Tuning an antibody Fv against a bacterial PEP-utilising enzyme mobile domain

Our target is a bacterial PEP-utilising enzyme mobile domain-containing protein, with this sequence: MRFTGVPAEPPPPVSGGETLRGWAAGVGRSTGRARALTEPDPGAIAEGEVLVARATDSSWTPVFLRAGGIVVERGGPLSHAAVVARELGVPAVLNVPAATAALDGRLVTVDGDRGEVVIHREPS

We start from this Fv, numbered sequentially along each of its chains, VH and VL: VH: EVQLVQSGAEVKKPGESLRISCKGSGYGYTYYIVSWVRQMPGKGLEWMGRIILALLKTNYSPSFQGHVTLSADKSISTAYLQWSSLKASDTAIYYCARLDLGDEELRESWGQGTLVTVSS VL: DIQMTQSPSSLSASVGDRVTITCRASQSIRSDLNWYQQKPGKAPKLLIYAATRLQSGVPSRFSGRLSGTDFTLTISSLQPEDFATYYCQQKYGFPTTFGQGTKVEIK

Predicted complex (target, then binder):
């Protein structure tokens, strides 16, 4: 099996971290800083960061092109987000309630194969 | 209706180079993925690779890696498939297919095909 | 590479017949599968994406189903314009491989 994937780096260990679950979309895994966006502004996320949004549509494609991972509170397997994530080879997890509140600013791993988002504990 | 226009048929000899094109309607940058598909005479469809025009990022089938090059000119919405050295086994029809990631319906368009004949 | 095994390789049918074409994936591809129709001398045309979703403009006599790694395309009542070759393509992993095709012929 070949992923289209461009894994940014090996994911950190998951022990001790909080895990959110949703619908697996896209493929592969990516670790990055999560940015919760309310509008589709590609300038609001750095290349390779994790996009977190409540819902998306085709106007969000420019943000998807910059994202290393995608988490959406609403959306199903046939949504535009699911198809675009797969086509771009970007890991995505959909249908993750309260993701924007839980993830913004956090270092997370998006696992598009398992439908999981792991929030990593960071040294203070 | 066809929104992709491919360059015309080619008759070449082994060892020659060739670049064929696939031009979409509209100008300026857009969020297209262009894939190339080979169909040898009397055979099925083979995925060759794709290019994401906004990123100029390519992915190749292992069967074609190193034999062909995919490229694009975003300013004229044109994708290219290129051989540096053709083989007789490259005789086939080559299709381009385009997915517009900015289209809510995610419609997929196909070019009319380009017949490439490579004979010694 | 993910192999897509398509069956039958050809079939003969009459207008009005129910036709079923099968693709089996060599591994899980979730629902990431397209079905295409190709007529002689023409480019392929997308019929179904994501295993079950009809593309805009495709007649409702076409339907797609999946169970595990088995995918089917069904034409509920074959029309004269449906005599063509049909291909599945998995979109889950690179390379995004096609099945070998099923030719649907008159009688």
């Amino acid at each position: 099996m070949r992923f289209t994937g461009v894994p940014a780096e090996p994911p950190p260990p998951v022990s001790g971290g909080e895990t959110l679950r949703g619908w697996a979309a896209g493929v592969g895994r990516s670790t990055g800083r999560a940015r919760a966006l309310t509008e589709p502004d590609p300038g609001a996320i750095a290349e390779g960061e994790v996009l977190v949004a409540r819902a998306t549509d085709s106007s969000w494609t420019p943000v998807f092109l910059r994202a290393g991972g995608i988490v959406v509170e609403r959306g199903g397997p046939l949504s535009h987000a699911a198809v675009v994530a797969r086509e771009l080879g970007v890991p995505a997890v959909l249908n993750v309630p309260a993701a924007t509140a839980a993830l913004d600013g956090r270092l997370v791993t998006v696992d598009g194969d398992r439908g999981e988002v792991v929030i990593h504990r960071e040294p203070s | 209706e066809v929104q992709l226009v491919q360059s015309g048929a080619e008759v070449k000899k082994p060892g020659e180079s060739l670049r064929i094109s696939c031009k979409g309607s509209g100008y300026g940058y857009t969020y297209y993925i262009v894939s190339w598909v080979r169909q040898m005479p009397g055979k099925g469809l083979e995925w060759m690779g794709r290019i994401i025009l906004a990123l100029l990022k390519t992915n190749y089938s292992p069967s074609f890696q190193g034999h062909v090059t995919l490229s694009a000119d975003k300013s004229i919405s044109t994708a290219y498939l290129q051989w540096s050295s053709l083989k007789a086994s490259d005789t086939a029809i080559y299709y381009c297919a385009r997915l517009d990631l900015g289209d809510e319906e995610l419609r997929e368009s196909w070019g009319q095909g380009t017949l490439v004949t490579v004979s010694s | 590479d993910i192999q897509m095994t398509q069956s039958p390789s050809s079939l003969s049918a009459s207008v009005g017949d129910r036709v079923t074409i099968t693709c089996r994936a060599s591994q899980s591809i979730r629902s990431d599968l397209n079905w295409y129709q190709q007529k002689p001398g023409k480019a392929p045309k997308l019929l179904i994406y994501a295993a079950t979703r009809l593309q805009s403009g495709v007649p409702s006599r076409f339907s797609g189903r999946l169970s595990g790694t088995d995918f089917t395309l069904t034409i509920s009542s074959l029309q004269p314009e449906d005599f063509a070759t049909y291909y599945c393509q998995q979109k889950y992993g690179f390379p995004t491989t096609f099945g070998q095709g099923t030719k649907v012929e008159i009688k």

Every structure and binding outcome here is a computed prediction, with no experiment behind it.

The first mutant combines VH G102→A, VH D103→E and VL D32→S. In CDR-H3, G102 makes a backbone hydrogen bond to the target's S58, and D103 grazes S58 and H80. VL D32 forms a salt bridge with the target's R86. When these replacements are applied, contact with the target is predicted to weaken. A102 and E103 behave much like their predecessors, but S32 hardly reaches R86, and VH L106 slips from the target's H80 to V84. Either loss could contribute. The starting sequence remains our working design.

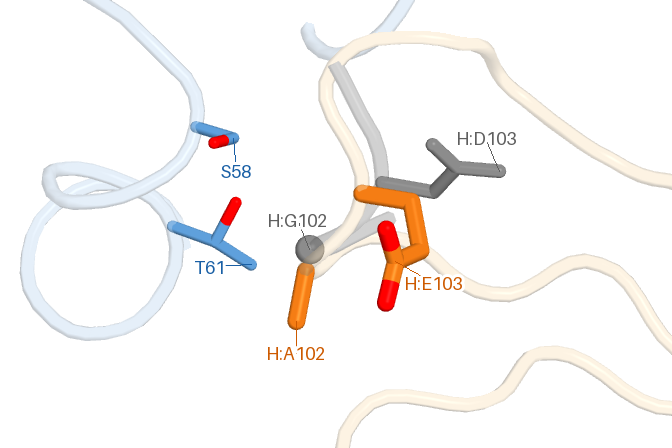
VH G102→A and D103→E beside the target's S58 and T61, with old side chains gray, new ones orange and target residues blue. Here and below, any dashes link polar atoms that lie close in one sampled model; only those that persist from model to model count as bonds in the text.

Next come VH L106→I and VL R30→L. L106 rests on the target's helical residues H80 and V83, while R30 hydrogen-bonds to the backbone of target loop residues G26 and G112. Once the pair is introduced, the Fv is expected to be a weaker binder. I106 keeps only V83, and L30 lies against the target's R86, although VH D103 gains a backbone hydrogen bond to H80. Leucine cannot donate arginine's side-chain hydrogen bonds, and isoleucine branches closer to the backbone, so both replacements may cost something. We keep neither.

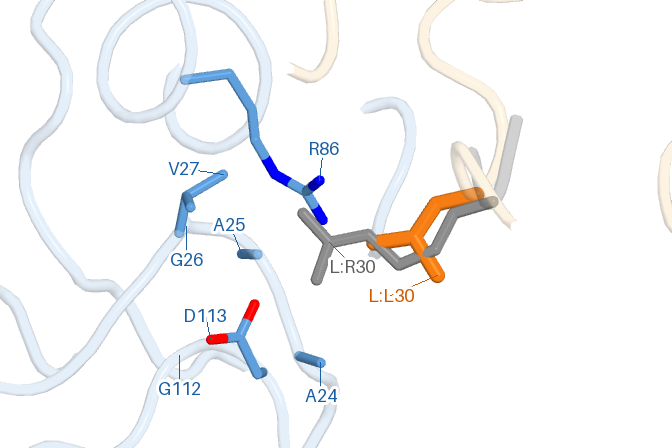
VL R30→L with nearby target residues, including G26, R86, G112 and D113.

Now take VL T52→I and VL T96→W, where neither threonine has a steady contact with the target. Binding-wise, this mutant is predicted to be about unchanged. I52 reaches the target's L78 and W96 settles against E87, so extra contact does not automatically bring a gain. The working design stays as it is.

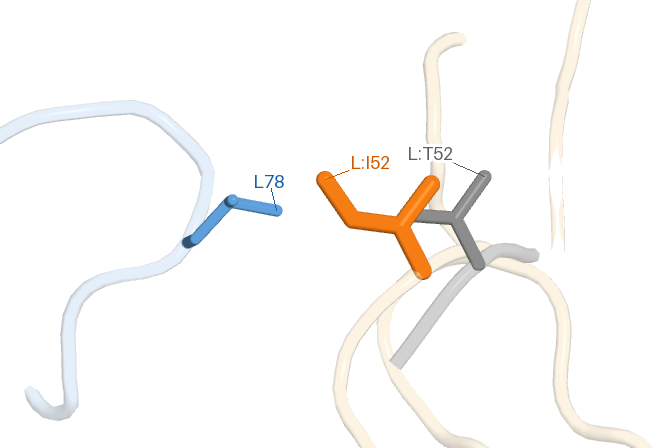
VL T52→I next to the target's L78.

We turn to VH R50→T, VH L55→Y and VL D32→P. R50 hydrogen-bonds to the backbone of the target's E87, L55 leans on the target's L65, and D32 pairs with R86. When these are applied, modelled binding weakens sharply. No reliable pose emerges, so we have no new contacts to read. Threonine may be too short for arginine's bond, tyrosine may crowd L65, and proline could distort CDR-L1, but we cannot separate these possibilities. The mutant is set aside.

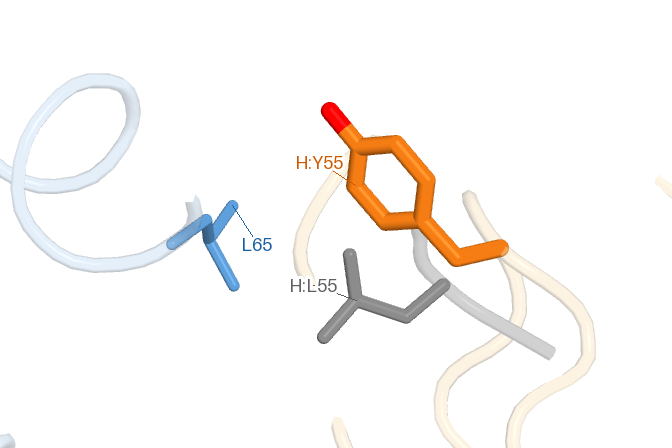
VH L55→Y near the target's L65, with the mutant overlaid on the earlier design's pose.

Another mutant carries VH Y31→L, L101→D and E104→L. Y31 covers the target's T61, P62 and L65. L101 sits against V84 and L88, with its backbone bonded to T61 and H80, while E104 touches D57 and hydrogen-bonds to S58. Once these are introduced, the Fv is predicted to be a far weaker binder. The complex cannot be placed with confidence. Plausibly, aspartate is costly on a hydrophobic patch, while the leucines give up an aromatic ring and a hydrogen-bonding side chain. We discard all three.

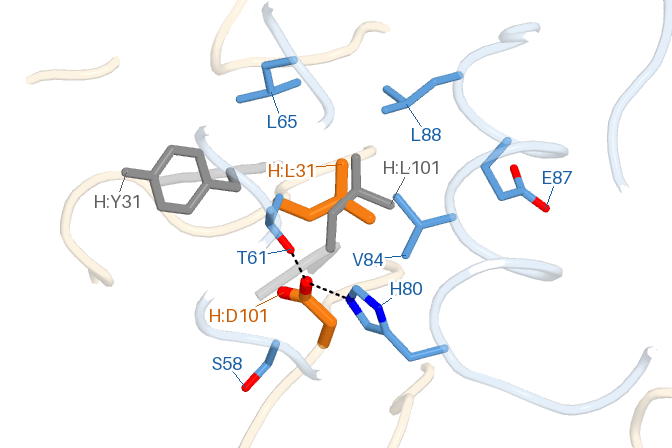
VH L101→D and Y31→L among target residues including T61, L65, V84 and L88.

Consider VL S31→F, D32→A and T52→I. S31 and T52 make no lasting contact, and D32 has its salt bridge to the target's R86. Binding-wise, the computed result is an improvement. The pose shifts, and F31 spreads over the target's G5, V6, P7, P77 and L78, with I52 joining it on G5 and L78. A32 still touches R86, while VL R30 loses its bond to G26. Burying this largely nonpolar surface probably outweighs the lost salt bridge. Since I52 brought no gain in its earlier pairing, F31 is a tempting explanation, but it is not tested alone. All three replacements enter the working design.

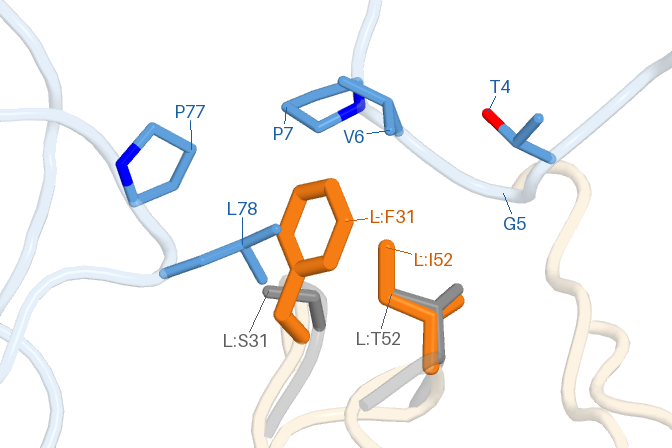
VL S31→F and T52→I by the target's G5, V6, P7, P77 and L78, with the earlier binder overlaid on the mutant's pose.

On that background we try VH A54→L, VH D103→Y and VL R53→F. A54 touches the target's L65, D103 brushes S58 and H80, and R53 both lies against L78 and hydrogen-bonds to its backbone. When these are applied, binding should weaken, according to the prediction. L54, although larger, scarcely meets L65, and F53 keeps only the packing on L78. Y103 gains a backbone bond to H80, but VH L101 and L106 both lose their contacts with that histidine. A disturbed CDR-H3 may be part of the cost. The working design stands.

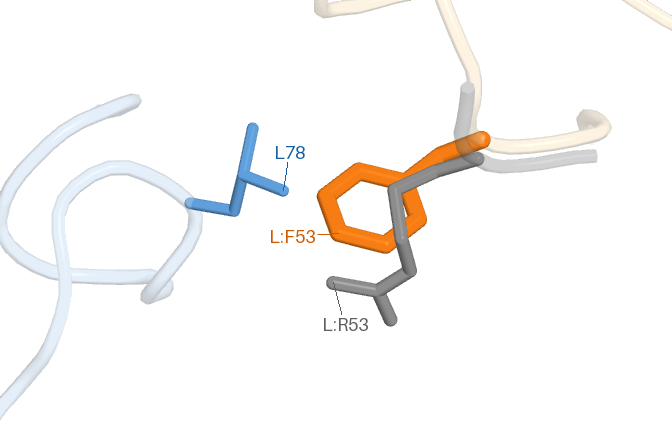
VL R53→F beside the target's L78.

Then we have VH R50→A and VL R53→Q. These arginines hydrogen-bond to the target's backbone at E87 and L78, respectively. Once both are replaced, we get a weaker predicted binder. A50 loses touch with the target, and Q53 rests on L78 without the bond. The pose moves, pulling VH I52 off the target's L88 and VH L55 off L65. This suggests that R50 helps hold CDR-H2 against the target, though Q53 may share responsibility. Neither is retained.

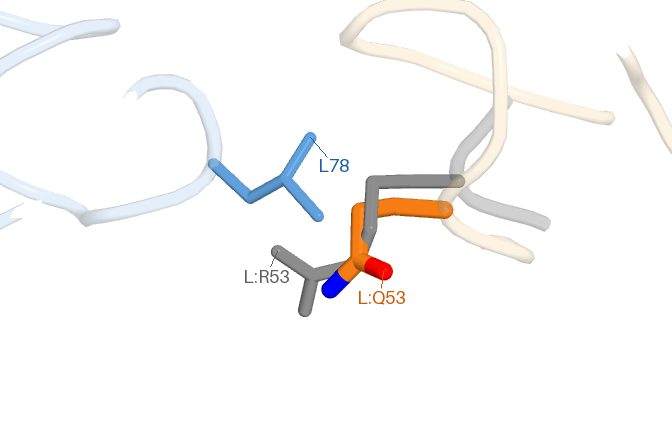
VL R53→Q beside the target's L78.

Our next mutant has VH L55→F, VH L101→H and VL A50→M. L55 contacts the target's L65, L101 lies on V84 and L88, and A50 only skims L78. Binding-wise, it is predicted to be severely impaired, and it has no dependable pose. Histidine, like aspartate before it, brings polarity to a hydrophobic site, and the other two replacements add bulk that may not fit. We leave the working design alone.

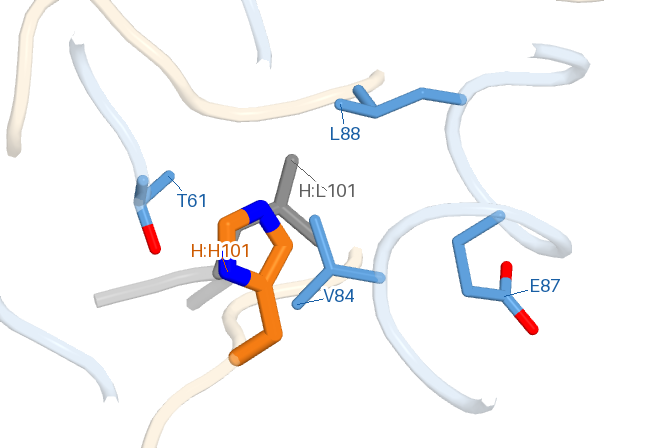
VH L101→H with the target's T61, V84, E87 and L88.

Now for VH A54→I, VH L55→D and VL K91→Y. The two VH residues share the target's L65, and K91 forms a salt bridge with the target's E87. When these are applied, computed binding falls off steeply, with no convincing placement of the Fv. Likely costs include setting a charge against a leucine and depriving E87 of its positive partner. None of these goes forward.

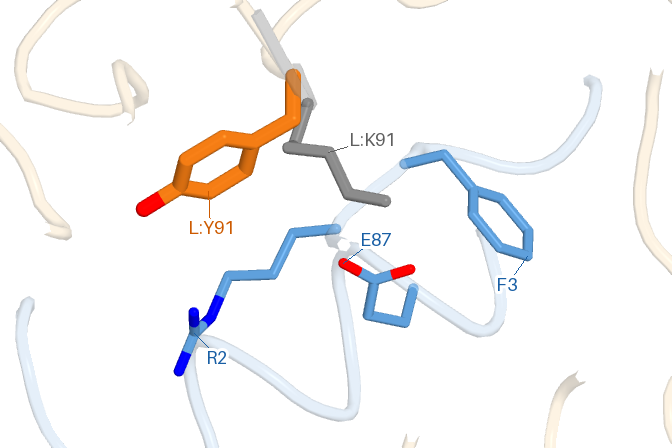
VL K91→Y with the target's R2, F3 and E87.

We next pair VH I33→D with VH L55→F. I33 lies against the target's E87, and L55 against L65. Once these are introduced, the Fv is expected to be a much weaker binder. Again the pose is unresolved. Aspartate could repel E87, and the phenylalanine ring may fit poorly. Every mutant altering L55 has fared very badly, though always with other replacements present. We drop this pair.

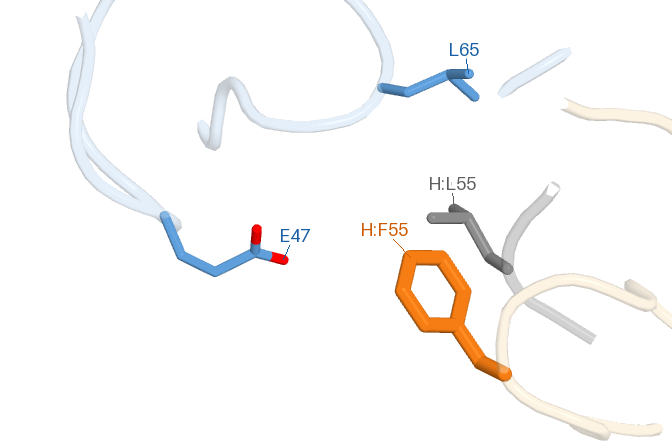
VH L55→F with the target's E47 and L65.

Here are VL A32→Q and VL K91→R. A32 touches the target's R86, and K91 pairs with E87. Binding-wise, the prediction is essentially unchanged. Q32 still meets R86, and R91 preserves the salt bridge. Position 32 seems to have some latitude, and either positive side chain appears to serve at 91. With no gain, we keep the working design.

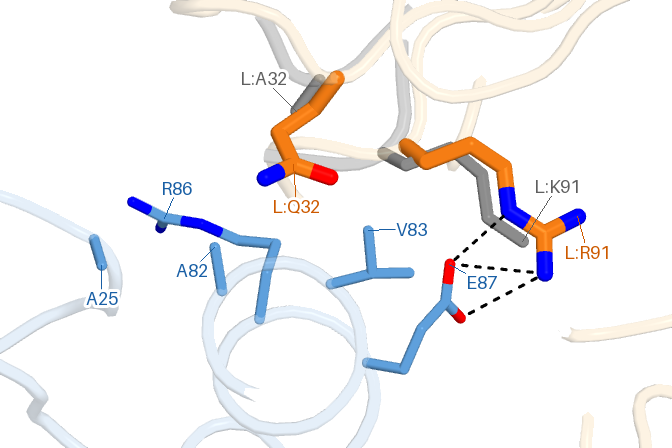
VL A32→Q and K91→R near the target's V83, R86 and E87.

Take VH I33→V with VL R53→K. I33 contacts the target's E87, and R53 has its packing and backbone hydrogen bond at L78. When these are applied, predicted binding strengthens. V33 now only brushes E87, and K53 lies on L78 without the hydrogen bond, so the contacts do not explain the gain. They do suggest that losing this bond was not, by itself, what hurt the F53 and Q53 mutants. Both replacements join the working design.

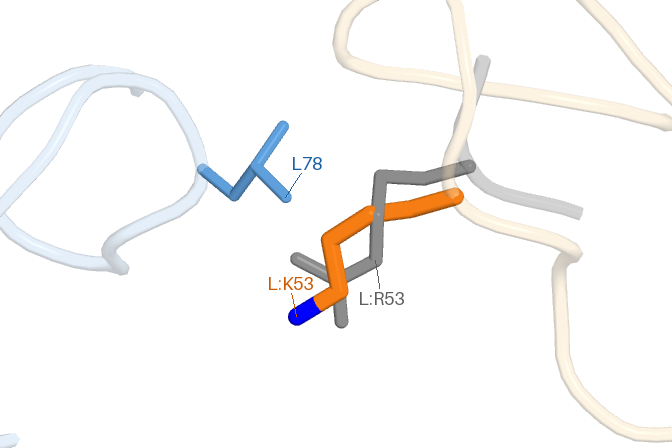
VL R53→K beside the target's L78.

We also try VH L99→F, VH L106→F and VL F31→W. L99 touches the target's E87, L106 touches H80 and V83, and F31 now rests on P77 and L78. Once these larger rings are introduced, the modelled Fv becomes a weaker binder. F99 adds V83, but F106 loses H80, and W31 trades L78 for A82. VH L101 loses its bond to H80, and VH E104 comes close to the like-charged target residue D57. Despite some new contacts from VH R50 and L101, the added bulk seems to unsettle the fit, and we do not keep it.

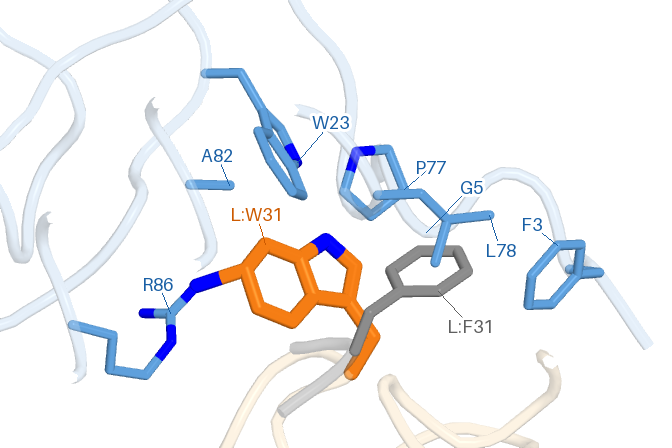
VL F31→W among target residues including P77, L78 and A82.

The best design overall therefore carries VH I33→V with VL S31→F, D32→A, T52→I and R53→K. Its interface is confidently modelled, and its predicted binding is far better than the starting design's. Its sequence is: VH: EVQLVQSGAEVKKPGESLRISCKGSGYGYTYYVVSWVRQMPGKGLEWMGRIILALLKTNYSPSFQGHVTLSADKSISTAYLQWSSLKASDTAIYYCARLDLGDEELRESWGQGTLVTVSS VL: DIQMTQSPSSLSASVGDRVTITCRASQSIRFALNWYQQKPGKAPKLLIYAAIKLQSGVPSRFSGRLSGTDFTLTISSLQPEDFATYYCQQKYGFPTTFGQGTKVEIK

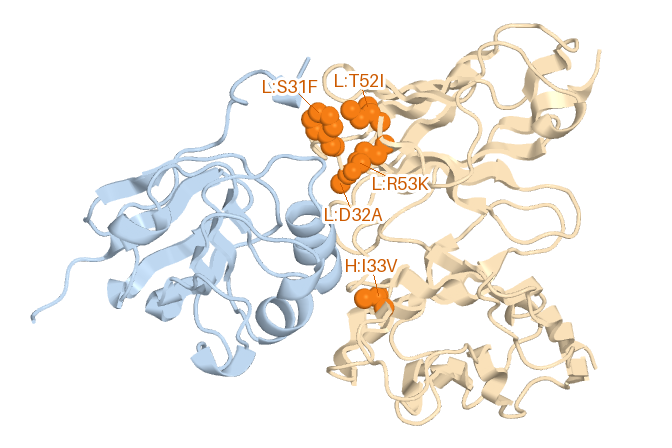
The whole final complex, with the target pale blue, the binder pale orange and side chains that differ from the start as orange spheres.

So what does this target want? On its helices, the predictions favor a well-fitted nonpolar surface: aromatic VH Y31 over T61, P62 and L65, small VH A54 and aliphatic VH L55 on L65, VH I52 on L88, and VH L101 on V84 and L88. They also favor leucine at VH 106 against H80 and V83, since every mutant seen to lose its H80 contact does worse. The target's P77 and L78 loop suits VL F31 and I52, with lysine at VL 53 alongside.

Around that packing, the predictions favor a few polar anchors: lysine or arginine at VL 91 for the charge on E87, VH R50 for its backbone, VH E104 for S58, and VL R30 for the loop at G112 and D113. A salt bridge to R86 appears dispensable. They argue against charged or polar side chains on the hydrophobic patches, an acid beside E87, and bulkier residues where the leucines already fit. Because the replacements all come in groups, each of these preferences remains an inference.